Mutating a minibinder against a Paenibacillus LytTr protein

The target is a LytTr DNA-binding domain-containing protein from Paenibacillus.

Target sequence: MNAAERERNVYEEFDVVRDILYFRVGAHHLVSFHGRNYNIKRRMSADQIRKLTADAHFFKVSSDCYVNLGKVDAIRDGIVVFRVPGADGKQIVISRRKRNQLQTLLQNRNQGTAS

Starting binder sequence: SEEEERRKAREFYRRVEEFVRENPGASASEVIRLIIKLTEEFNIDVIFIDDNPKYEILYIYARLRGSSKPLLPPLVVKLPKDQ

This is the structural model for those sequences.
């Protein structure tokens, strides 16, 4: 196994774009990935974190929290609500400034899927 | 009840231990994939911590949905490494 193969295994374990609702970058490079019924905490390199936080599938809602744009259902009363069955308790508080930015992205997503 | 949920968590741990015992070359990704599937079957939440770069050590905590408190002490699984 080489280093590139180990990096693929980190992403392949839970397919971050497909399965993860949001992630938080914690102290000491500890990243917490939140799925529907699980929370995976992994220590990651600074380079891995840079690639993850720059990924266009995720939107930064706070200093440490990034939400999966494909999983967001709505923004209600300053809270990000996800569109995953059984995830009713997965709500992320978002500032007014970040809410406006996210709202625009969601509108563009919905316009792109309408026929 | 809480006692019934602990019984489910113990059975969940047993299934994971059995898999690791029966598949001594299993990768961390294979074990994690099994655990994610089992969380649906047992209706529990799990936390994984991968804290050792030299070998795969998984700390697995089963807990009730919506609770931050684990039901049981963590299951610790050591997996063979590529080193």
């Amino acid at each position: 196994m080489n280093a590139a193969e180990r990096e693929r295994n980190v992403y392949e374990e839970f397919d971050v774009v497909r399965d993860i609702l949001y992630f938080r970058v914690g102290a000491h490079h500890l990243v917490s990935f939140h799925g529907r019924n699980y929370n995976i905490k992994r220590r990651m390199s600074a380079d891995q974190i840079r690639k993850l936080t720059a990924d266009a599938h995720f939107f930064k809602v706070s200093s440490d929290c990034y939400v999966n744009l494909g999983k967001v259902d709505a923004i209600r009363d300053g809270i990000v609500v996800f569109r995953v069955p059984g995830a009713d308790g997965k709500q992320i508080v978002i500032s007014r400034r970040k809410r406006n930015q996210l709202q625009t992205l969601l509108q563009n997503r919905n316009q792109g899927t309408a026929s | 009840s809480e006692e019934e949920e602990r019984r489910k968590a113990r059975e969940f741990y047993r299934r994971v231990e059995e898999f690791v015992r029966e598949n001594p070359g299993a990768s961390a990704s294979e074990v994690i994939r099994l655990i994610i599937k089992l969380t649906e079957e047992f209706n529990i939440d799990v936390i994984f911590i991968d804290d050792n770069p030299k070998y795969e050590i998984l700390y697995i905590y089963a807990r009730l949905r919506g609770s931050s408190k684990p039901l049981l002490p963590p299951l610790v699984v050591k997996l063979p490494k590529d080193q």

All structures here are computed, and the effect of each mutation is inferred from those predictions rather than measured.

With the starting binder as the template, does mutating its aspartate 51 to proline reduce predicted affinity for the target?

Result: No, it stays about the same, and the template is replaced only when a variant improves on it. This loop position trades a salt bridge with the target's Arg43 for a backbone hydrogen bond to it, so the charge seems dispensable.

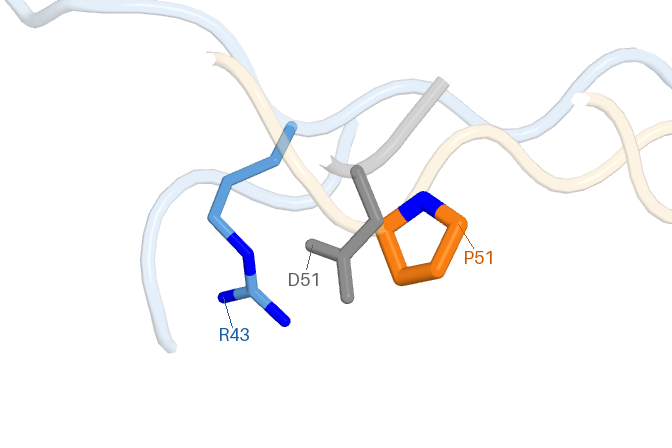
Aspartate 51 to proline, with the old side chain in gray, the new one in orange and the target's Arg43 in blue. Only one of the repeated predictions is pictured each time, with dashes for its possible hydrogen bonds; the description keeps to bonds found in a majority of the models.

Can you tell whether glutamate 40 to tyrosine improves or worsens predicted binding?

Result: Neither; it looks neutral. Glu40, in the binder's second helix, forms a salt bridge with the target's Arg36. Tyrosine instead lies against the target's Arg36, Asn37 and Tyr38, which may make up for the lost charge pair.

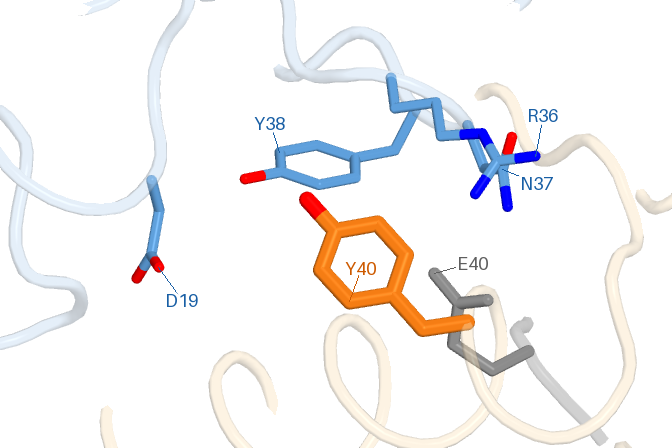
Glutamate 40 to tyrosine, with the target's Asp19, Arg36, Asn37 and Tyr38.

Does isoleucine 32 to methionine weaken or strengthen modelled binding?

Result: Neither; it holds steady. Ile32, also in the second helix, rests on the target's Glu13, whereas the longer, flexible methionine reaches the target's Ile40 and Arg42.

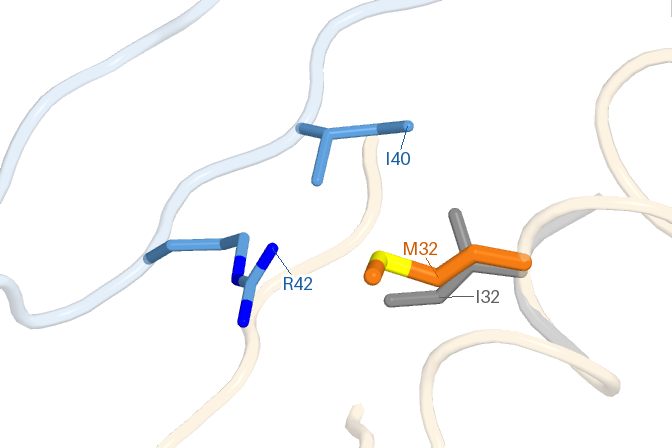
Isoleucine 32 to methionine near the target's Ile40 and Arg42, with the old binder laid onto the new pose.

Would dropping aspartate 50 to proline from the panel mean missing a better binder?

Result: No, it is predicted to bind about the same. Asp50, in the binder's first strand, makes a backbone hydrogen bond with the target's Lys41 and a salt bridge with its Arg42. Proline, lacking both an amide hydrogen and a charge, simply leans on Lys41. The binder's Ser29 and Asp51 also lose contacts, but new ones from its Thr39 and Asp45 may compensate.

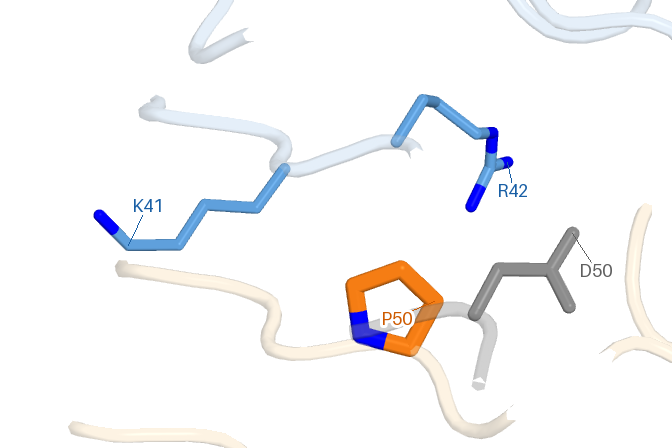
Aspartate 50 to proline, with the target's Lys41 and Arg42.

Do isoleucine 32 to alanine, arginine 65 to leucine and aspartate 82 to glutamate together reduce predicted affinity?

Result: No, they leave it much as it is. Ala32 gives up the target's Glu13 and only grazes its Ile40. Loop position 65 exchanges a hydrogen bond to the target's Asn37 for packing against it, and position 82 has no lasting contact either way. A large side chain at 32 appears unnecessary.

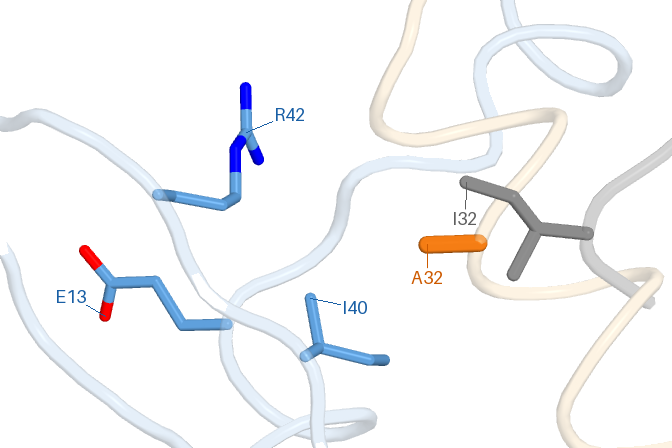
Isoleucine 32 to alanine, with the target's Glu13, Ile40 and Arg42.

Is glutamate 40 to methionine expected to improve or worsen binding?

Result: Neither; it looks neutral. Methionine still touches the target's Arg36 but cannot form the salt bridge, which again seems optional. The backbone bond to the target's Lys41 passes from the binder's Asp50 to Ile49, and the binder's Phe48 loses its bond to the target's Asn39.

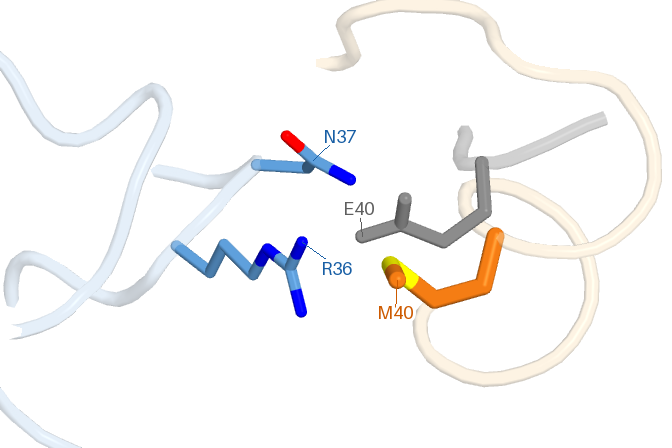
Glutamate 40 to methionine, with the target's Arg36 and Asn37.

Does combining isoleucine 32 to aspartate, glutamate 40 to threonine and aspartate 82 to methionine weaken or strengthen predicted binding?

Result: It weakens it, and the variant is set aside. The binder cannot be placed reliably, so there are no new contacts to read. An aspartate at 32 might repel the target's Glu13, but no single mutation can be blamed.

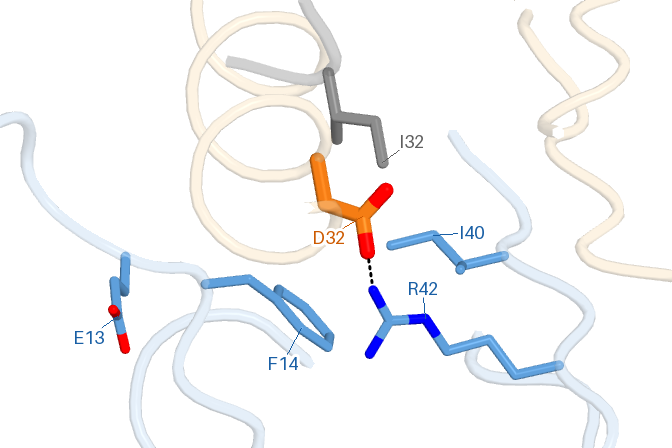
Isoleucine 32 to aspartate, with the target's Glu13, Phe14, Ile40 and Arg42.

Suppose the panel omits the variant with isoleucine 36 to tryptophan, isoleucine 44 to leucine and aspartate 50 to histidine. Is a better binder missed?

Result: No, predicted binding declines sharply, and no trustworthy arrangement of the complex emerges. In the template, helix residue Ile36 nestles against the target's Phe14 and Tyr38, while loop residue Ile44 just brushes its Asn37. Tryptophan may be too bulky for that aromatic patch, and histidine removes the acid paired with the target's Arg42, but the effects cannot be separated.

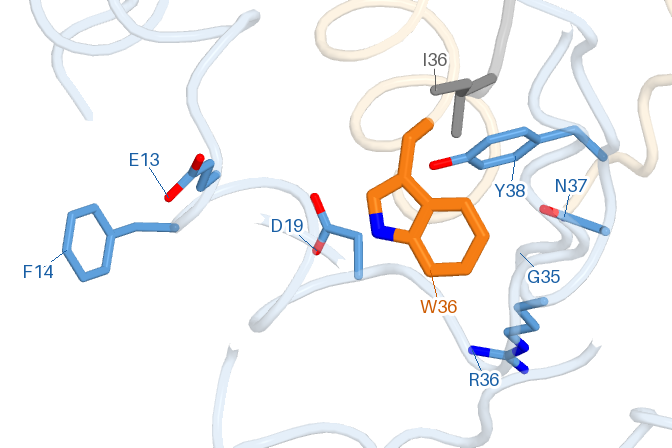
Isoleucine 36 to tryptophan, with target residues including Phe14, Asp19 and Tyr38.

Does aspartate 45 to glutamate reduce the binder's computed affinity?

Result: No, it is essentially unchanged. This loop residue stays against the target's Asn37, and the longer acid reaches the target's Lys90. The new salt bridge brings no evident gain, perhaps because water competes for both charges.

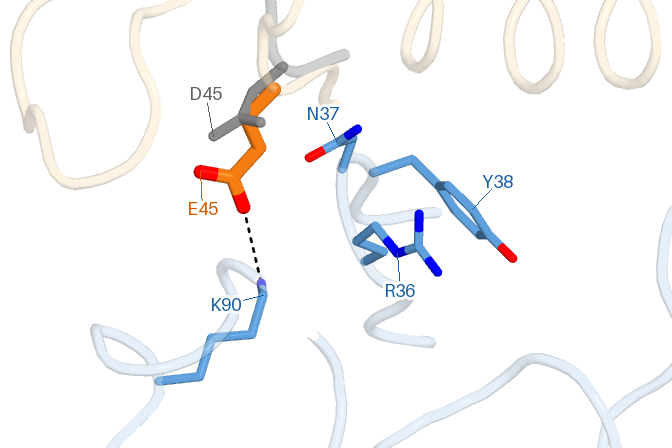
Aspartate 45 to glutamate, with the target's Arg36, Asn37, Tyr38 and Lys90.

Can you tell whether serine 29 to arginine improves or worsens predicted binding?

Result: It improves it, and this variant becomes the template. In the second helix, Ser29 touches the target's Glu13, while arginine lies against the neighboring Glu12. A long, positive side chain plausibly suits this acidic patch, although no salt bridge appears. The binder's Asp45 meanwhile eases away from the target's Asn37.

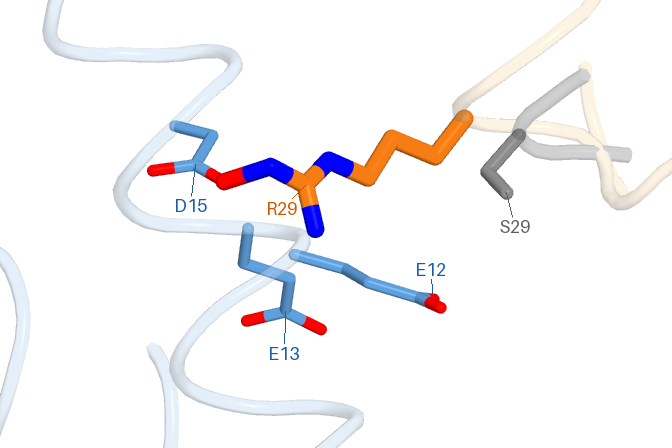
Serine 29 to arginine, with the target's Glu12, Glu13 and Asp15.

Does phenylalanine 48 to isoleucine weaken or strengthen modelled binding?

Result: It strengthens it, so Ile48 joins Arg29 in the template. Both side chains sit against the target's Ile40, and both backbones bond to its Lys41. With isoleucine, the binder shifts and regains the backbone bond to the target's Asn39. Smaller and beta-branched, isoleucine favors strands and may let the binder's strand settle more neatly alongside the target's.

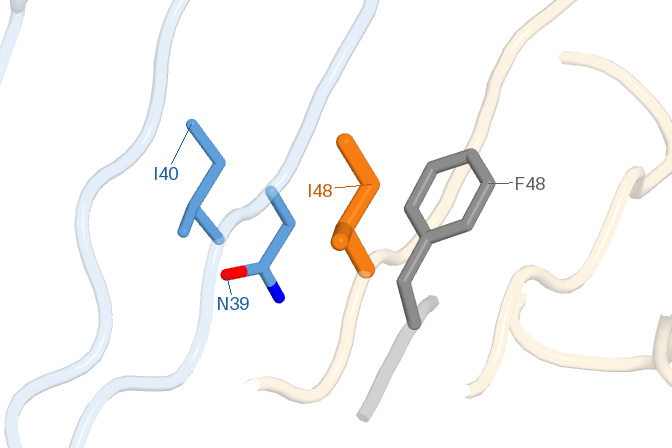
Phenylalanine 48 to isoleucine, with the target's Asn39 and Ile40.

Would skipping the combination of arginine 33 to lysine, aspartate 45 to glutamate and aspartate 82 to asparagine mean missing a better binder?

Result: No, predicted binding is about the same. The binder repositions, and Glu45 again pairs with the target's Lys90. Helix position 33, which had skimmed the target's Glu12, now brings a positive charge near the target's Arg8, a possible repulsion. Position 82 loses its faint touch on the target's Met1.

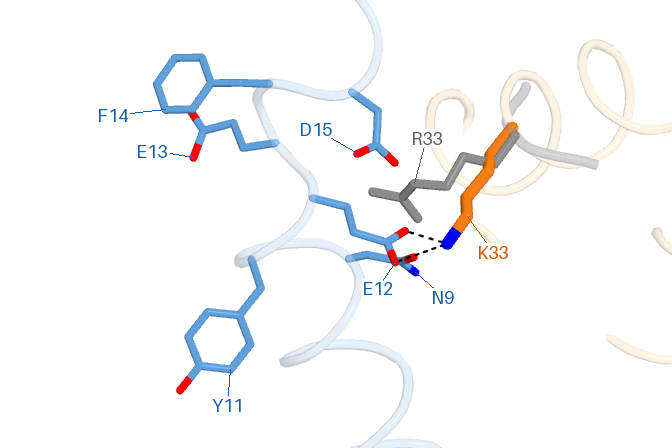
Arginine 33 to lysine, with target residues including Asn9, Glu12 and Glu13.

Does isoleucine 32 to lysine reduce predicted affinity?

Result: No, it leaves it about level. In this template, Ile32 hardly reaches the target's Ile40. In a shifted pose, lysine forms a salt bridge with the target's Glu13 but also approaches its Arg42, so attraction and repulsion may cancel.

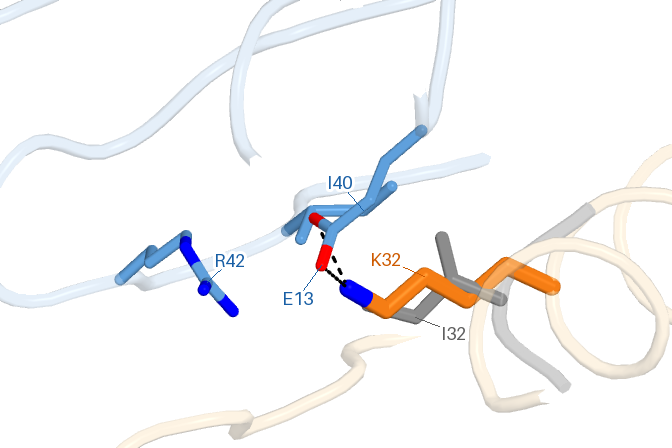
Isoleucine 32 to lysine, with the target's Glu13, Ile40 and Arg42.

Is isoleucine 48 to tyrosine expected to improve or worsen binding?

Result: It worsens it greatly, and Ile48 stays. Tyrosine leaves the target's Ile40 for Arg42 and loses the backbone bond to its Asn39. As the binder moves, its Val46 and Asp50 also lose backbone bonds to the target's Asn37 and Lys41, and new helix contacts fail to compensate. Since phenylalanine is workable here, the added hydroxyl may make the ring too long and polar for this spot.

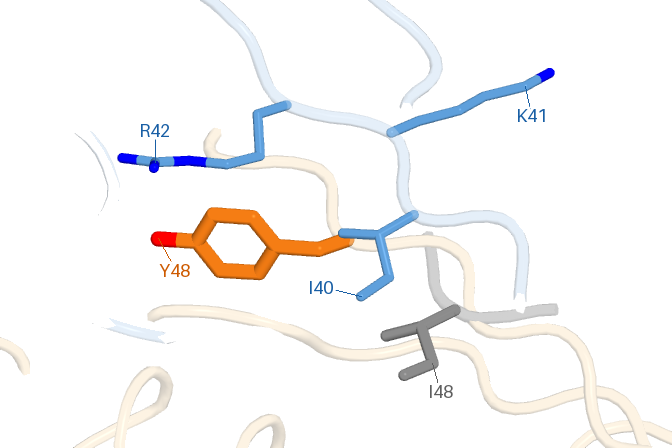
Isoleucine 48 to tyrosine near the target's Ile40, Lys41 and Arg42, with the old binder laid onto the new pose.

Do asparagine 23 to serine, arginine 33 to leucine and aspartate 50 to arginine together weaken or strengthen predicted binding?

Result: Neither; it is steady, though the pose changes. Ser23 and Leu33 make no consistent contact. Arg50 keeps the backbone bond to the target's Lys41 and pairs with its Glu13, possibly offsetting the like charge of the target's Arg42, the former salt bridge partner.

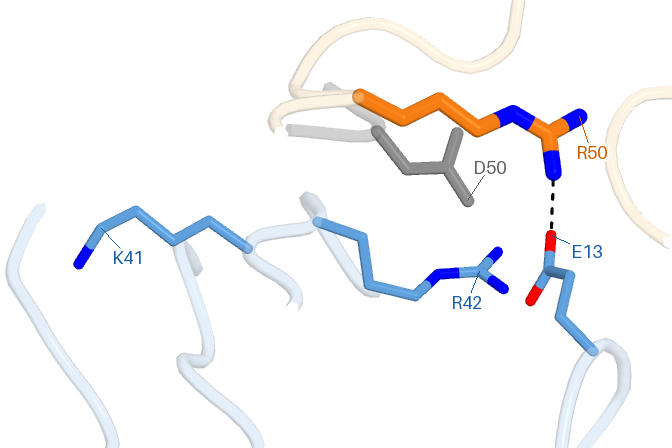
Aspartate 50 to arginine, with the target's Glu13, Lys41 and Arg42.

If aspartate 82 to asparagine on its own is dropped from the panel, is a better binder lost?

Result: No, it is modelled to bind about equally. This position near the binder's end gives up only a glancing contact with the target's Met1.

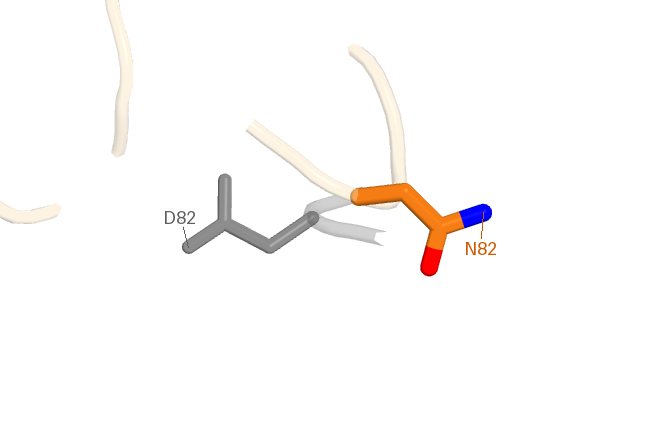
Aspartate 82 to asparagine, with the old binder laid onto the new pose and no target residue close enough to draw.

Does combining glutamate 11 to alanine, aspartate 45 to glutamine and serine 68 to glutamate reduce predicted affinity?

Result: No, it raises it, and all three enter the template. Where Asp45 scarcely met the target's Asn37, Gln45 lies against it and forms a hydrogen bond. The binder shifts, bringing Arg29 onto the target's Glu13. Positions 11, in the first helix, and 68, in a loop, have no lasting target contact. The glutamine amide is therefore a plausible contributor, but this variant does not isolate it.

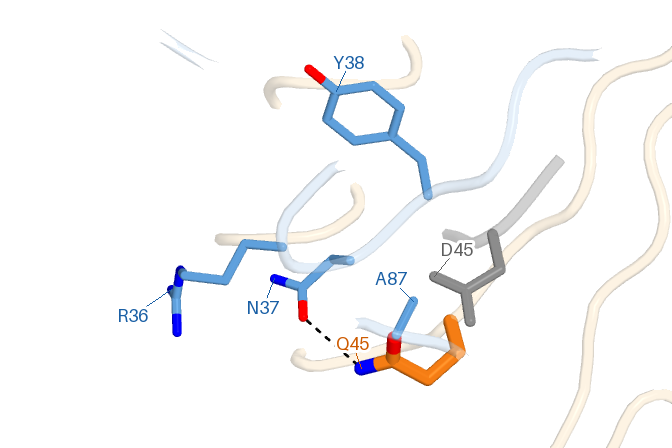
Aspartate 45 to glutamine, with the target's Arg36, Asn37, Tyr38 and Ala87.

Can you tell whether glutamine 45 to threonine improves or worsens predicted binding?

Result: Neither; it looks neutral, so Gln45 remains. The shorter threonine leaves the target's Asn37 for its Ala87, while the binder's Arg65 gains a hydrogen bond to the backbone of the target's Arg36. The glutamine's hydrogen bond thus seems replaceable.

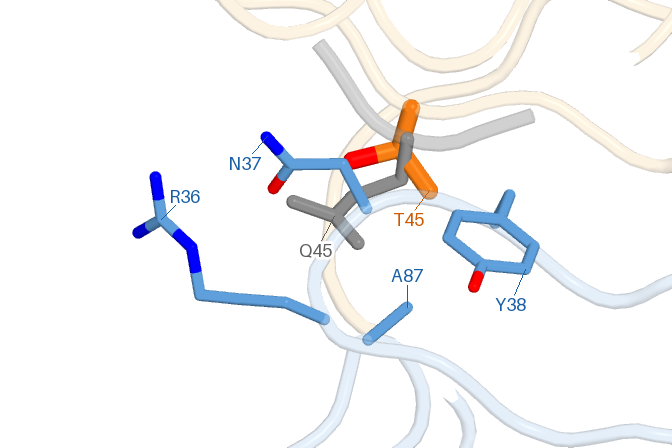
Glutamine 45 to threonine, with the target's Arg36, Asn37, Tyr38 and Ala87.

Does glycine 66 to serine weaken or strengthen computed binding?

Result: Neither; it holds steady. This loop position does not consistently engage the target with either residue, though the binder's Val46 slips off the target's Tyr38.

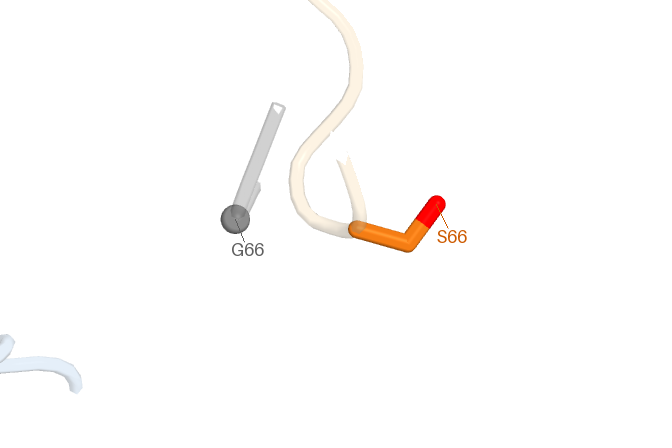
Glycine 66 to serine, with the old binder laid onto the new pose and no target residue near enough to show.

The best design carries glutamate 11 to alanine, serine 29 to arginine, aspartate 45 to glutamine, phenylalanine 48 to isoleucine and serine 68 to glutamate. It is predicted to bind far better than the start, with a confidently modelled interface.

Final binder sequence: SEEEERRKARAFYRRVEEFVRENPGASAREVIRLIIKLTEEFNIQVIIIDDNPKYEILYIYARLRGSEKPLLPPLVVKLPKDQ

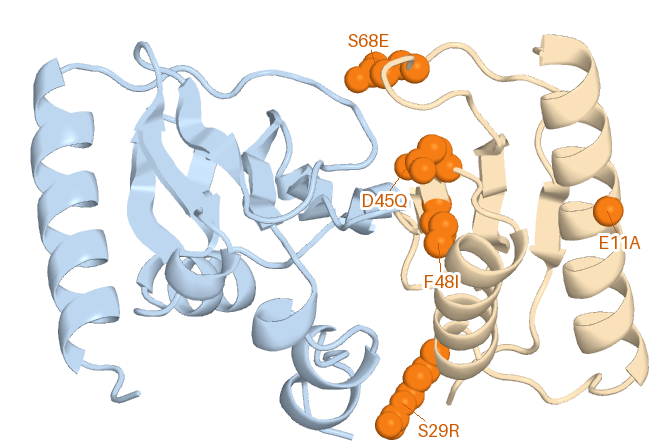
The final complex, with the target in pale blue, the binder in pale orange and the side chains that differ from the start as orange spheres.

The predictions favor a binder strand whose positions 46, 48 and 50 pair with the backbone of the target's Asn37, Asn39 and Lys41. At 48, facing the target's Ile40, compact, hydrophobic isoleucine does better than phenylalanine and far better than tyrosine. On the second helix, they favor arginine at 29 beside the target's Glu12 and Glu13, and the best design keeps Ile36 against the target's Tyr38. The binder's Thr39, Glu40, Gln45 and Arg65 surround the target's Asn37, with uncharged, polar glutamine and threonine serving about equally at 45.

Binder positions 32, 40, 50 and 51 accept quite different side chains, and adding or removing their salt bridges often changes little. The predictions argue against tyrosine at 48 and, less certainly because each comes with other mutations, against tryptophan at 36 and aspartate at 32.